The target was Vgr related protein: MELIKLIKMLFTPIKDVNELNLIGMKHFPFKGYKYMMWCGNIIYRGNETPIISEESLTHETIHLMQAKVKGSWIKYYWSYFIQWMKGNPIIHPASSAYYTIPYEMEAYANQHNKEYIDNYHGQFLHCYVIKDRKKTYKLKGGTPRTWKVYLKTIKLEL

The starting binder was a nanobody, numbered sequentially along its chain: AVQLQASGGGFVQPGGSLRLSCAASGFTSRIKEMGWFRQAPGKEREFVSAINLKDGNTYYADSVKGRFTISRDNSKNTVYLQMNSLRAEDTATYYCAASLLNYPYTDLEPYYHYWGQGTQVTVSS

In silico complex, binder last:
């Protein structure tokens, strides 16, 4: 059962960045998605091997490094869920809440920077907080470039 | 970043041999596969050979099987393409490439993330 395989992955150790692997599955990800990153595995549907850019791979690698700082996949995904709930997904469209998740904001803002994962220990995550949904505040502690990259990325999805 | 330096091209007579080298530098620990493509004038770039740097599995285009051998050094930062029994139709610019993922198929250009500048191989009598 593929769902059982996904659940078992939650209990696996966090992999090194050079062990991010492709795994084909029959039922996952759900239709409409080319791939998903789950517990350090890039899961794609059927035998349709996705073309994954270096930028997209950097995005998923940032999530791997975020999980390394948390220490386990369970801790990482629980904190990810809590962050998502703070975006009020019931009141706001669930996709809108996704883009306010600090883990996702950090990944989108820095996916163009191949060297971002070098010496990563979570030092900039606190810069990726949108206090409310106002459009015009600066991120603290990060570089101005990361906020501009994030805004550009969000516009591609809205 | 990863940089790839291809070398070893030249002029050779039909039936002769050449050995191409591709040296990788930078963040080489992320490289999962390395391979060779070639492009003759007026033609599309085509797959030649690839090697998986972890398990050593090799892959070859049908047109070069039995004549070309891909290998790697002990550091896994350099791969070689030994080209034997060269023919006029092997004349092309040879490009090395690197992939950061373990794709199940190695013969498509979009699966490779970094590319070298190429080295010319000319087979002529």
């Amino acid at each position: 059962m593929e769902l059982i395989k996904l659940i078992k992955m939650l209990f696996t150790p966090i992999k090194d960045v050079n062990e991010l692997n492709l795994i084909g599955m029959k039922h996952f990800p759900f239709k409409g998605y080319k791939y998903m990153m789950w517990c350090g595995n890039i899961i794609y549907r059927g035998n349709e091997t996705p073309i994954i850019s270096e930028e997209s791979l950097t995005h998923e690698t940032i999530h791997l490094m975020q999980a390394k700082v948390k220490g386990s996949w369970i801790k990482y995904y629980w904190s990810y869920f809590i962050q998502w709930m703070k975006g009020n997904p019931i009141i706001h469209p669930a996709s809108s809440a996704y883009y306010t998740i600090p883990y996702e904001m950090e990944a989108y803002a820095n996916q163009h920077n191949k060297e971002y994962i070098d010496n990563y220990h979570g030092q900039f995550l606190h810069c990726y907080v949108i206090k409310d949904r106002k459009k015009t505040y600066k991120l603290k502690g990060g570089t101005p470039r990361t906020w501009k990259v994030y805004l550009k990325t969000i516009k591609l999805e809205l | 970043a990863v940089q790839l330096q291809a070398s070893g091209g030249g002029f050779v007579q039909p039936g002769g041999s050449l050995r191409l080298s591709c040296a990788a530098s930078g963040f080489t620990s992320r490289i999962k596969e390395m391979g060779w493509f070639r492009q003759a004038p007026g033609k599309e770039r085509e797959f030649v050979s690839a090697i998986n740097l972890k398990d050593g599995n090799t892959y070859y285009a049908d047109s070069v099987k039995g004549r070309f051998t891909i290998s790697r050094d002990n550091s896994k930062n350099t791969v070689y393409l030994q080209m034997n029994s060269l023919r006029a139709e092997d004349t092309a610019t040879y490009y090395c490439a690197a992939s950061l993922l373990n794709y199940p198929y190695t013969d498509l250009e979009p699966y490779y993330h970094y590319w070298g500048q190429g080295t010319q191989v000319t087979v002529s009598s």

All complexes described here were modeled, and the binding outcomes drawn from them are predictions rather than measurements.

## Variant 1: F27R

The predicted affinity of the F27R variant came out ahead of the starting design's. In the binder's CDR1, F27 had rested against target D118, placing a nonpolar ring beside a carboxylate. Arginine formed a salt bridge with that residue, and the complementary charge probably accounted for the gain. F27R was carried forward.

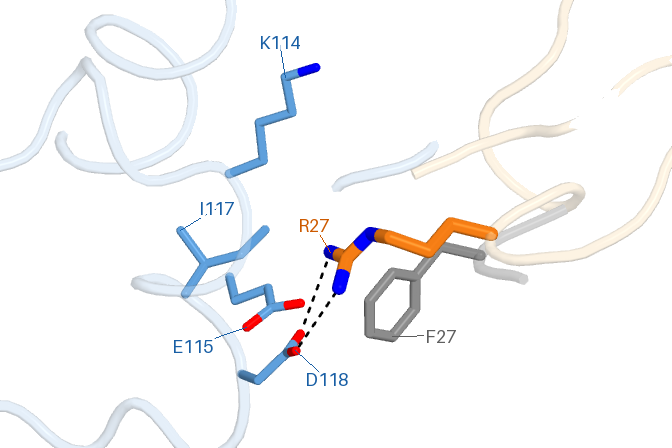
F27R beside target K114, E115 and D118, with the old side chain gray, the new one orange and the target residues blue. Throughout, dashed lines are the polar contacts of just the one model drawn; only those that persist from model to model count as bonds in the text.

## Variant 2: K32R

Per the model, binding after K32R moved neither up nor down relative to the best design so far. K32, also in CDR1, had donated hydrogen bonds to the backbone of target loop residues N18 and L20. Arginine preserved these and added packing against N18, while binder Y111 lost contact with target T49. One basic side chain apparently served about as well as the other, and K32 was retained.

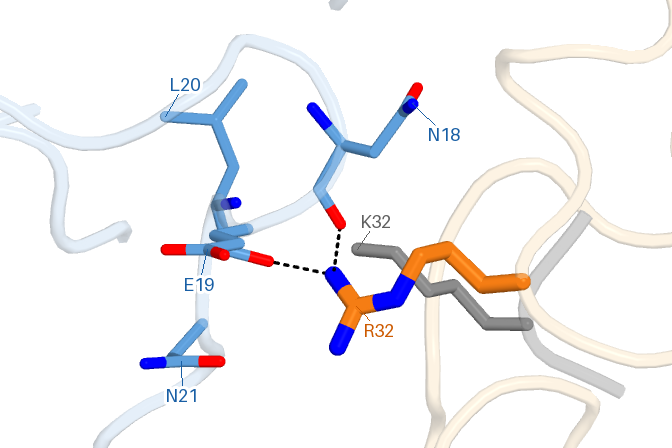
K32R beside the target segment from N18 to N21.

## Variant 3: K32L

For K32L, no appreciable effect on affinity was expected. Leucine lay against target N18 but could not supply the hydrogen bonds of lysine. Elsewhere, binder K54 in CDR2 gained a salt bridge with target E19, and binder Y111 parted from target T49. Either the lost hydrogen bonds were worth little or the salt bridge offset them. The mutation was not kept.

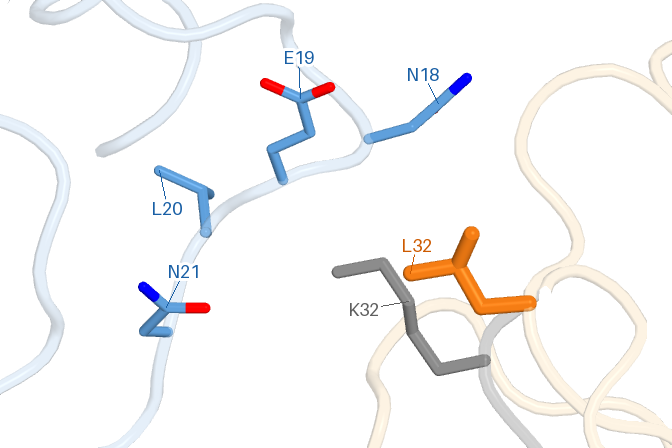
K32L with target N18, E19, L20 and N21.

## Variant 4: K32Y/N102A/Y103L

Bearing K32Y/N102A/Y103L, the binder was predicted to bind far less strongly than the best design so far, and the variant was set aside. It could not be placed reliably on the target, so only the former contacts offered clues. K32 had bonded to the target backbone, and N102 in CDR3 had merely grazed target N21 and L22. Its neighbor Y103 had packed against target L22 and T49 and hydrogen-bonded to the backbone of I52. Losing this tyrosine was a plausible cause, although the variant did not isolate it.

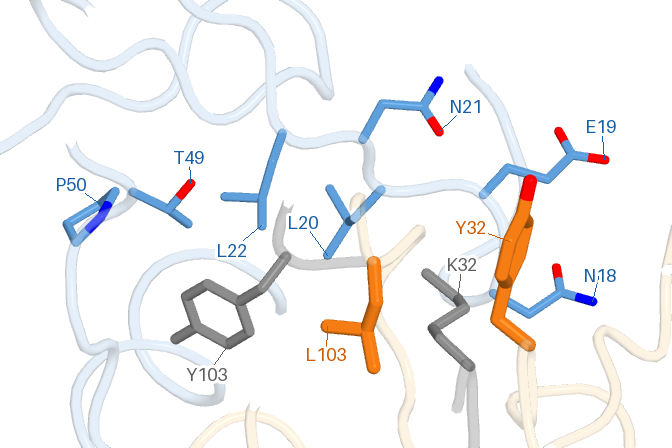
Y103L and K32Y with target residues including N18, L20, L22 and T49.

## Variant 5: R27F/K32R/N102P

With R27F/K32R/N102P in place, the target was predicted to be engaged about as well as by the best design so far. Restoring phenylalanine traded the salt bridge to target D118 for simple packing. R32 kept the backbone bonds, pressed against target N18 and E19 and hydrogen-bonded to N21, while P102 made only glancing contact. Binder Y103 gained a bond to the backbone of target P50, and binder Y111 lost target T49. The gains may have balanced the missing salt bridge. None of the mutations was carried forward.

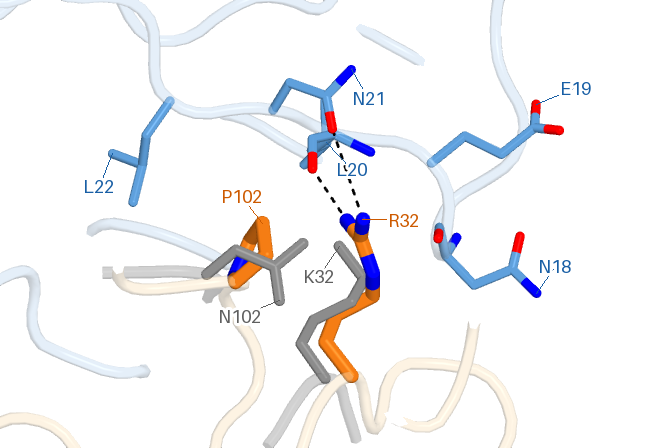
K32R and N102P along the target segment from N18 to L22.

## Variant 6: N102S

The computed affinity of the N102S variant, set against the best design so far, came out about even. Asparagine had brushed target strand residues N21 and L22, and the shorter serine brushed only L22. So marginal a contact probably left little to lose. N102 stayed.

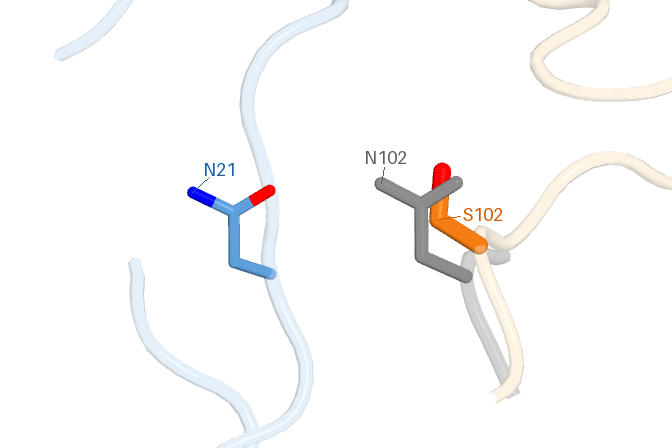
N102S beside target N21.

## Variant 7: Y111Q

Modeled binding after Y111Q stayed roughly level with the best design so far. The CDR3 tyrosine had lain against target T49 and I51, whereas glutamine scarcely reached I51. The ring's packing therefore seemed to contribute little, a reminder that a contact can be present without being needed. The mutation was not kept.

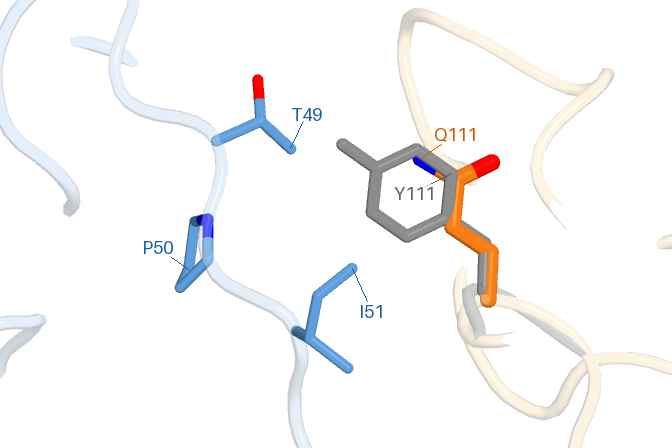
Y111Q beside target T49, P50 and I51.

## Variant 8: L101I/N102M/Y111S

The predicted effect of L101I/N102M/Y111S on affinity was detrimental, and the best design so far stood. L101 in CDR3 had reached across a hydrophobic patch of target L22, I52 and L57, of which isoleucine retained only L22. M102 skimmed L22, S111 had no lasting contact, and binder R30 lost a hydrogen bond to target T61. Isoleucine branches closer to the backbone than leucine and may have fitted the patch less well. The earlier tolerance at positions 102 and 111 supported this reading without proving it.

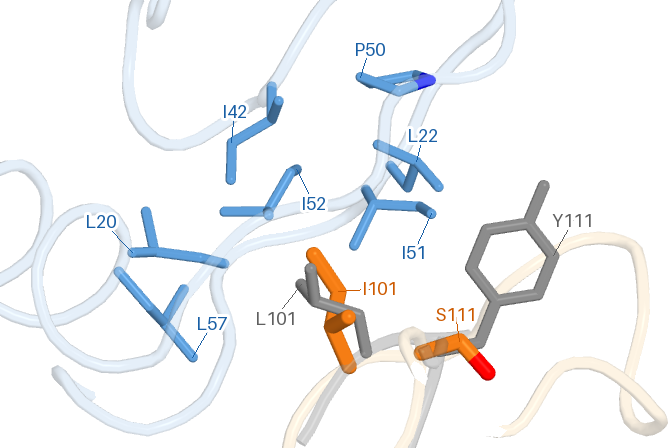
L101I and Y111S with target residues including L22, I51, I52 and L57.

## Variant 9: Y103W/P110V/Y111A

Carrying Y103W/P110V/Y111A, the binder was expected to bind less strongly than the best design so far. Tryptophan met target L22 and P50 but lacked the tyrosine's contact with T49 and its bond to the I52 backbone. Binder P104 also lost target T49. V110 lay against target I51 as proline had, while A111 made no persistent contact. A poorer fit of the larger ring was one possible explanation, but the mutations could not be separated. All were dropped.

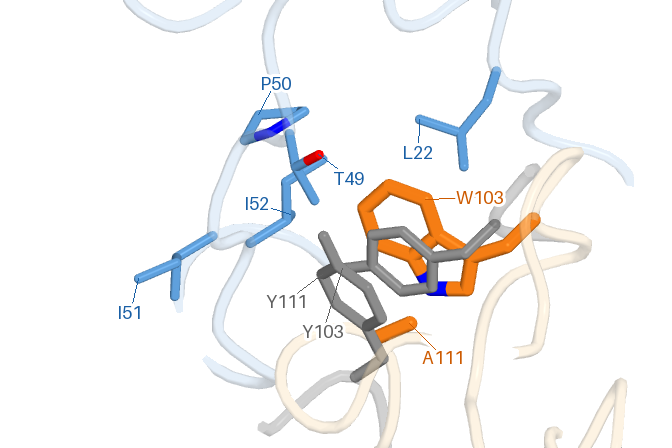
Y103W and Y111A with target L22 and the loop from T49 to I52.

## Variant 10: Y103K

With Y103K in place, predicted engagement of the target was far worse than for the best design so far, and no dependable binding arrangement emerged. This single mutation isolated the importance of position 103. A flexible, charged lysine was presumably a poor substitute for a ring that packed against target L22 and T49 in a residue that also bonded to the I52 backbone. Y103 was retained.

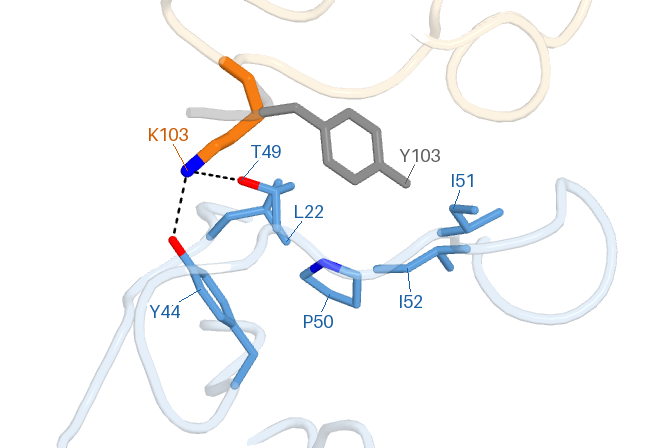
Y103K among target residues including L22, Y44, T49 and I52.

## Variant 11: E33I

The predicted affinity of the E33I variant came out ahead of the best design so far. Neither side chain at this CDR1 position made steady contact with the target, and the new interactions arose in CDR3. Binder N102 settled against target N21 and bonded to the L22 backbone, while binder Y103 gained a bond to the backbone of target P50. The benefit thus appeared indirect, perhaps because exchanging a charge for a hydrophobic group helped to seat CDR3. E33I was carried forward with F27R.

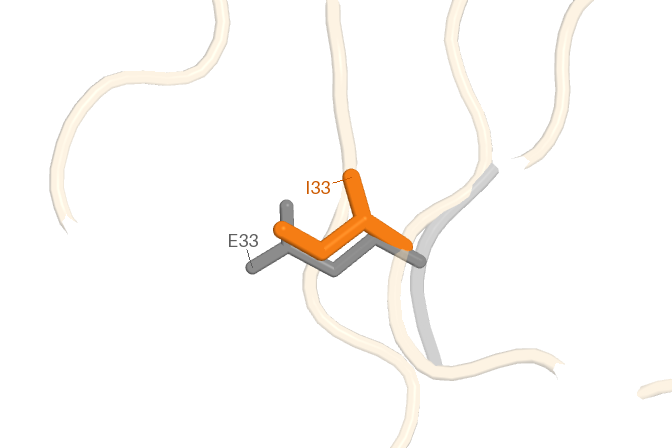
E33I in the binder, with no target residue near enough to be drawn.

## Variant 12: K32R alongside I33

Per the model, binding after K32R moved neither up nor down relative to the best design so far, which now contained I33. Lysine and arginine each hydrogen-bonded to target N21 and to the backbone of N18 and L20, although binder S29 lost its bond to N18 in the variant. The two residues again seemed interchangeable, and the mutation was not adopted.

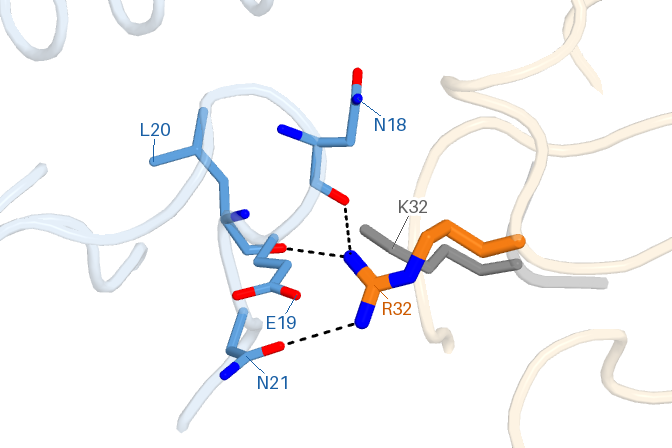
K32R with target N18, E19, L20 and N21.

## Variant 13: K32R/N102V/Y105T

The computed effect of K32R/N102V/Y105T on affinity was beneficial, and the variant became the best design so far. R32 kept the backbone bonds and exchanged the bond to target N21 for packing against N18 and E19. V102 only grazed target L22, giving up the asparagine's closer contacts, and T105 lost the tyrosine's faint touch on target T49.

Elsewhere, binder R27 gained a bond to the backbone of target K114 and packing against E115. Binder S29 now bonded to target N18 through its own backbone, and binder Y103 lost its bond to target P50. Closer seating of CDR1 may have outweighed the losses in CDR3. Since K32R alone had been neutral, the gain probably required at least one of the other mutations, but neither was tested singly.

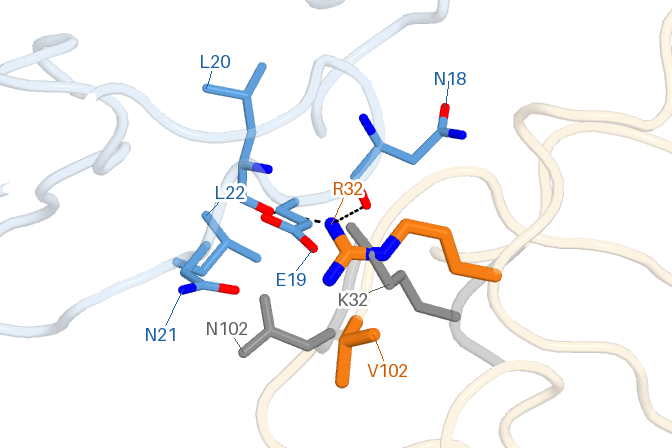
K32R and N102V along the target segment from N18 to L22.

## Variant 14: H113Q

Bearing H113Q, the binder was predicted to bind less strongly than the best design so far. The CDR3 histidine had hydrogen-bonded to the backbone of target I52 and rested against S53 and E54, where a loop meets a helix. Glutamine only skimmed I52 and E54. Binder R27 also lost its bond to target K114, and binder Y111 its contact with target T49. Glutamine can form hydrogen bonds too, so the shape and rigidity of the ring probably mattered. H113 was retained.

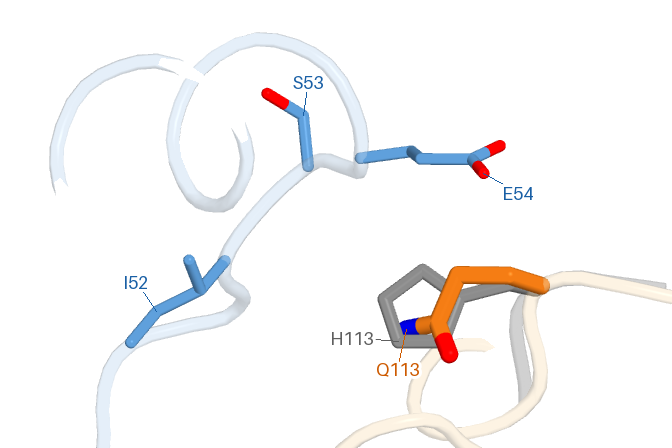
H113Q beside target I52, S53 and E54.

## Variant 15: R27E/Y103F/Y111W

With R27E/Y103F/Y111W in place, the target was expected to be engaged far worse than by the best design so far, and the modeled complex was too uncertain to assign contacts. Glutamate reversed the charge that had paired with target D118. Phenylalanine removed the hydroxyl from a residue that had bonded to the backbone of target I52, and tryptophan added bulk where Y111 had met target T49 and I51. Any of these could have contributed, and none was kept.

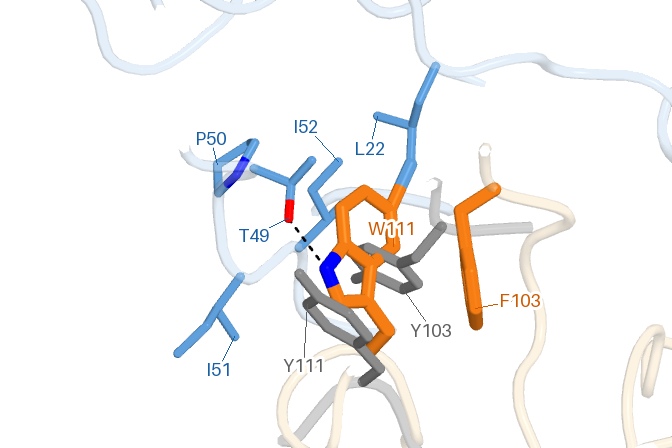
Y111W and Y103F with target L22 and the loop from T49 to I52.

## Variant 16: L101W/Y103N/P110Y

The predicted affinity of the L101W/Y103N/P110Y variant came out far behind the best design so far, and its position on the target was unresolved. Large aromatic residues replaced L101, which had fitted against target I52 and L57, and P110, which had lain on target I51. Position 103 meanwhile lost its ring. That loss might have sufficed, given Y103K, but crowding could also have played a part. The variant was set aside.

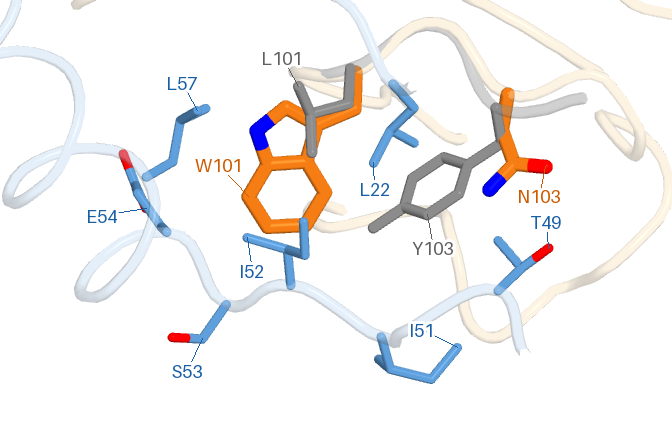
L101W and Y103N laid onto the earlier design's pose, with target residues including L22, T49, I52 and L57.

## Variant 17: Y111F

Modeled binding after Y111F remained about level with the best design so far. Phenylalanine kept the contact with target T49 but not I51, and binder R30 lost a hydrogen bond to target T58. As with Y111Q, the exact contacts at this position seemed to matter little. Y111 stayed.

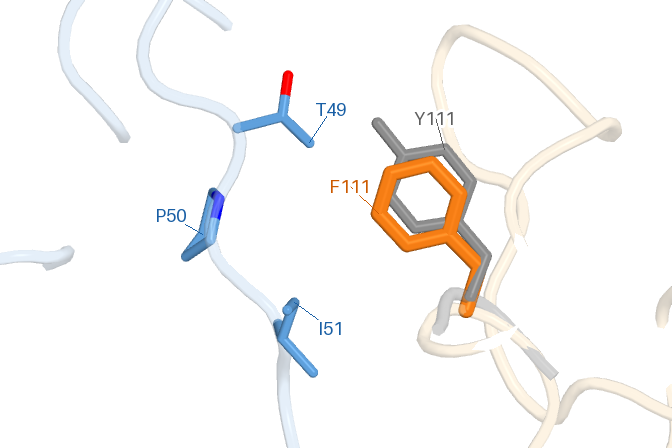
Y111F beside target T49, P50 and I51.

## The resulting design

The best design overall was variant 13, which carried F27R/K32R/E33I/N102V/Y105T relative to the start. It was predicted to bind far better than the starting design, and its interface was modeled with confidence.

Its sequence was: AVQLQASGGGFVQPGGSLRLSCAASGRTSRIRIMGWFRQAPGKEREFVSAINLKDGNTYYADSVKGRFTISRDNSKNTVYLQMNSLRAEDTATYYCAASLLVYPTTDLEPYYHYWGQGTQVTVSS

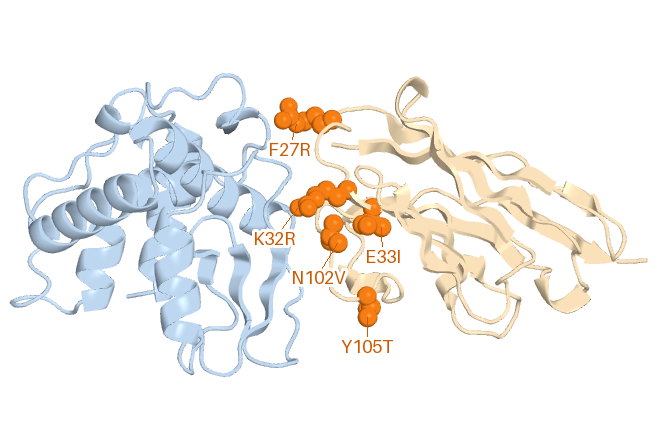
The whole final complex, with the target pale blue, the binder pale orange and the side chains that differ from the start as orange spheres.

## What this target wants from a binder

The predictions favored a CDR3 that combined hydrophobic packing with hydrogen bonds to the backbone of target I52. The clearest preferences were for tyrosine at binder position 103, against target L22 and T49, and histidine at 113, against target S53 and E54. Leucine at 101 appeared to suit target I52 and L57, although it was changed only in combination. Binder L100, P104, P110 and Y114 completed this surface but were not tested individually.

In CDR1, the predictions favored arginine at 27, opposite target D118, and isoleucine over glutamate at 33, away from direct contact. Position 32 accepted lysine, arginine or leucine, position 102 accepted several small residues, and position 111 accepted glutamine or phenylalanine. V102 and T105 were favored only as a set with R32.

The main changes to avoid were replacing Y103, since every variant lacking it had weaker predicted binding, and exchanging H113 for glutamine. An acidic residue at 27, isoleucine or tryptophan at 101 and a bulky ring at 110 were also suspect, though the evidence against them came only from combined mutations.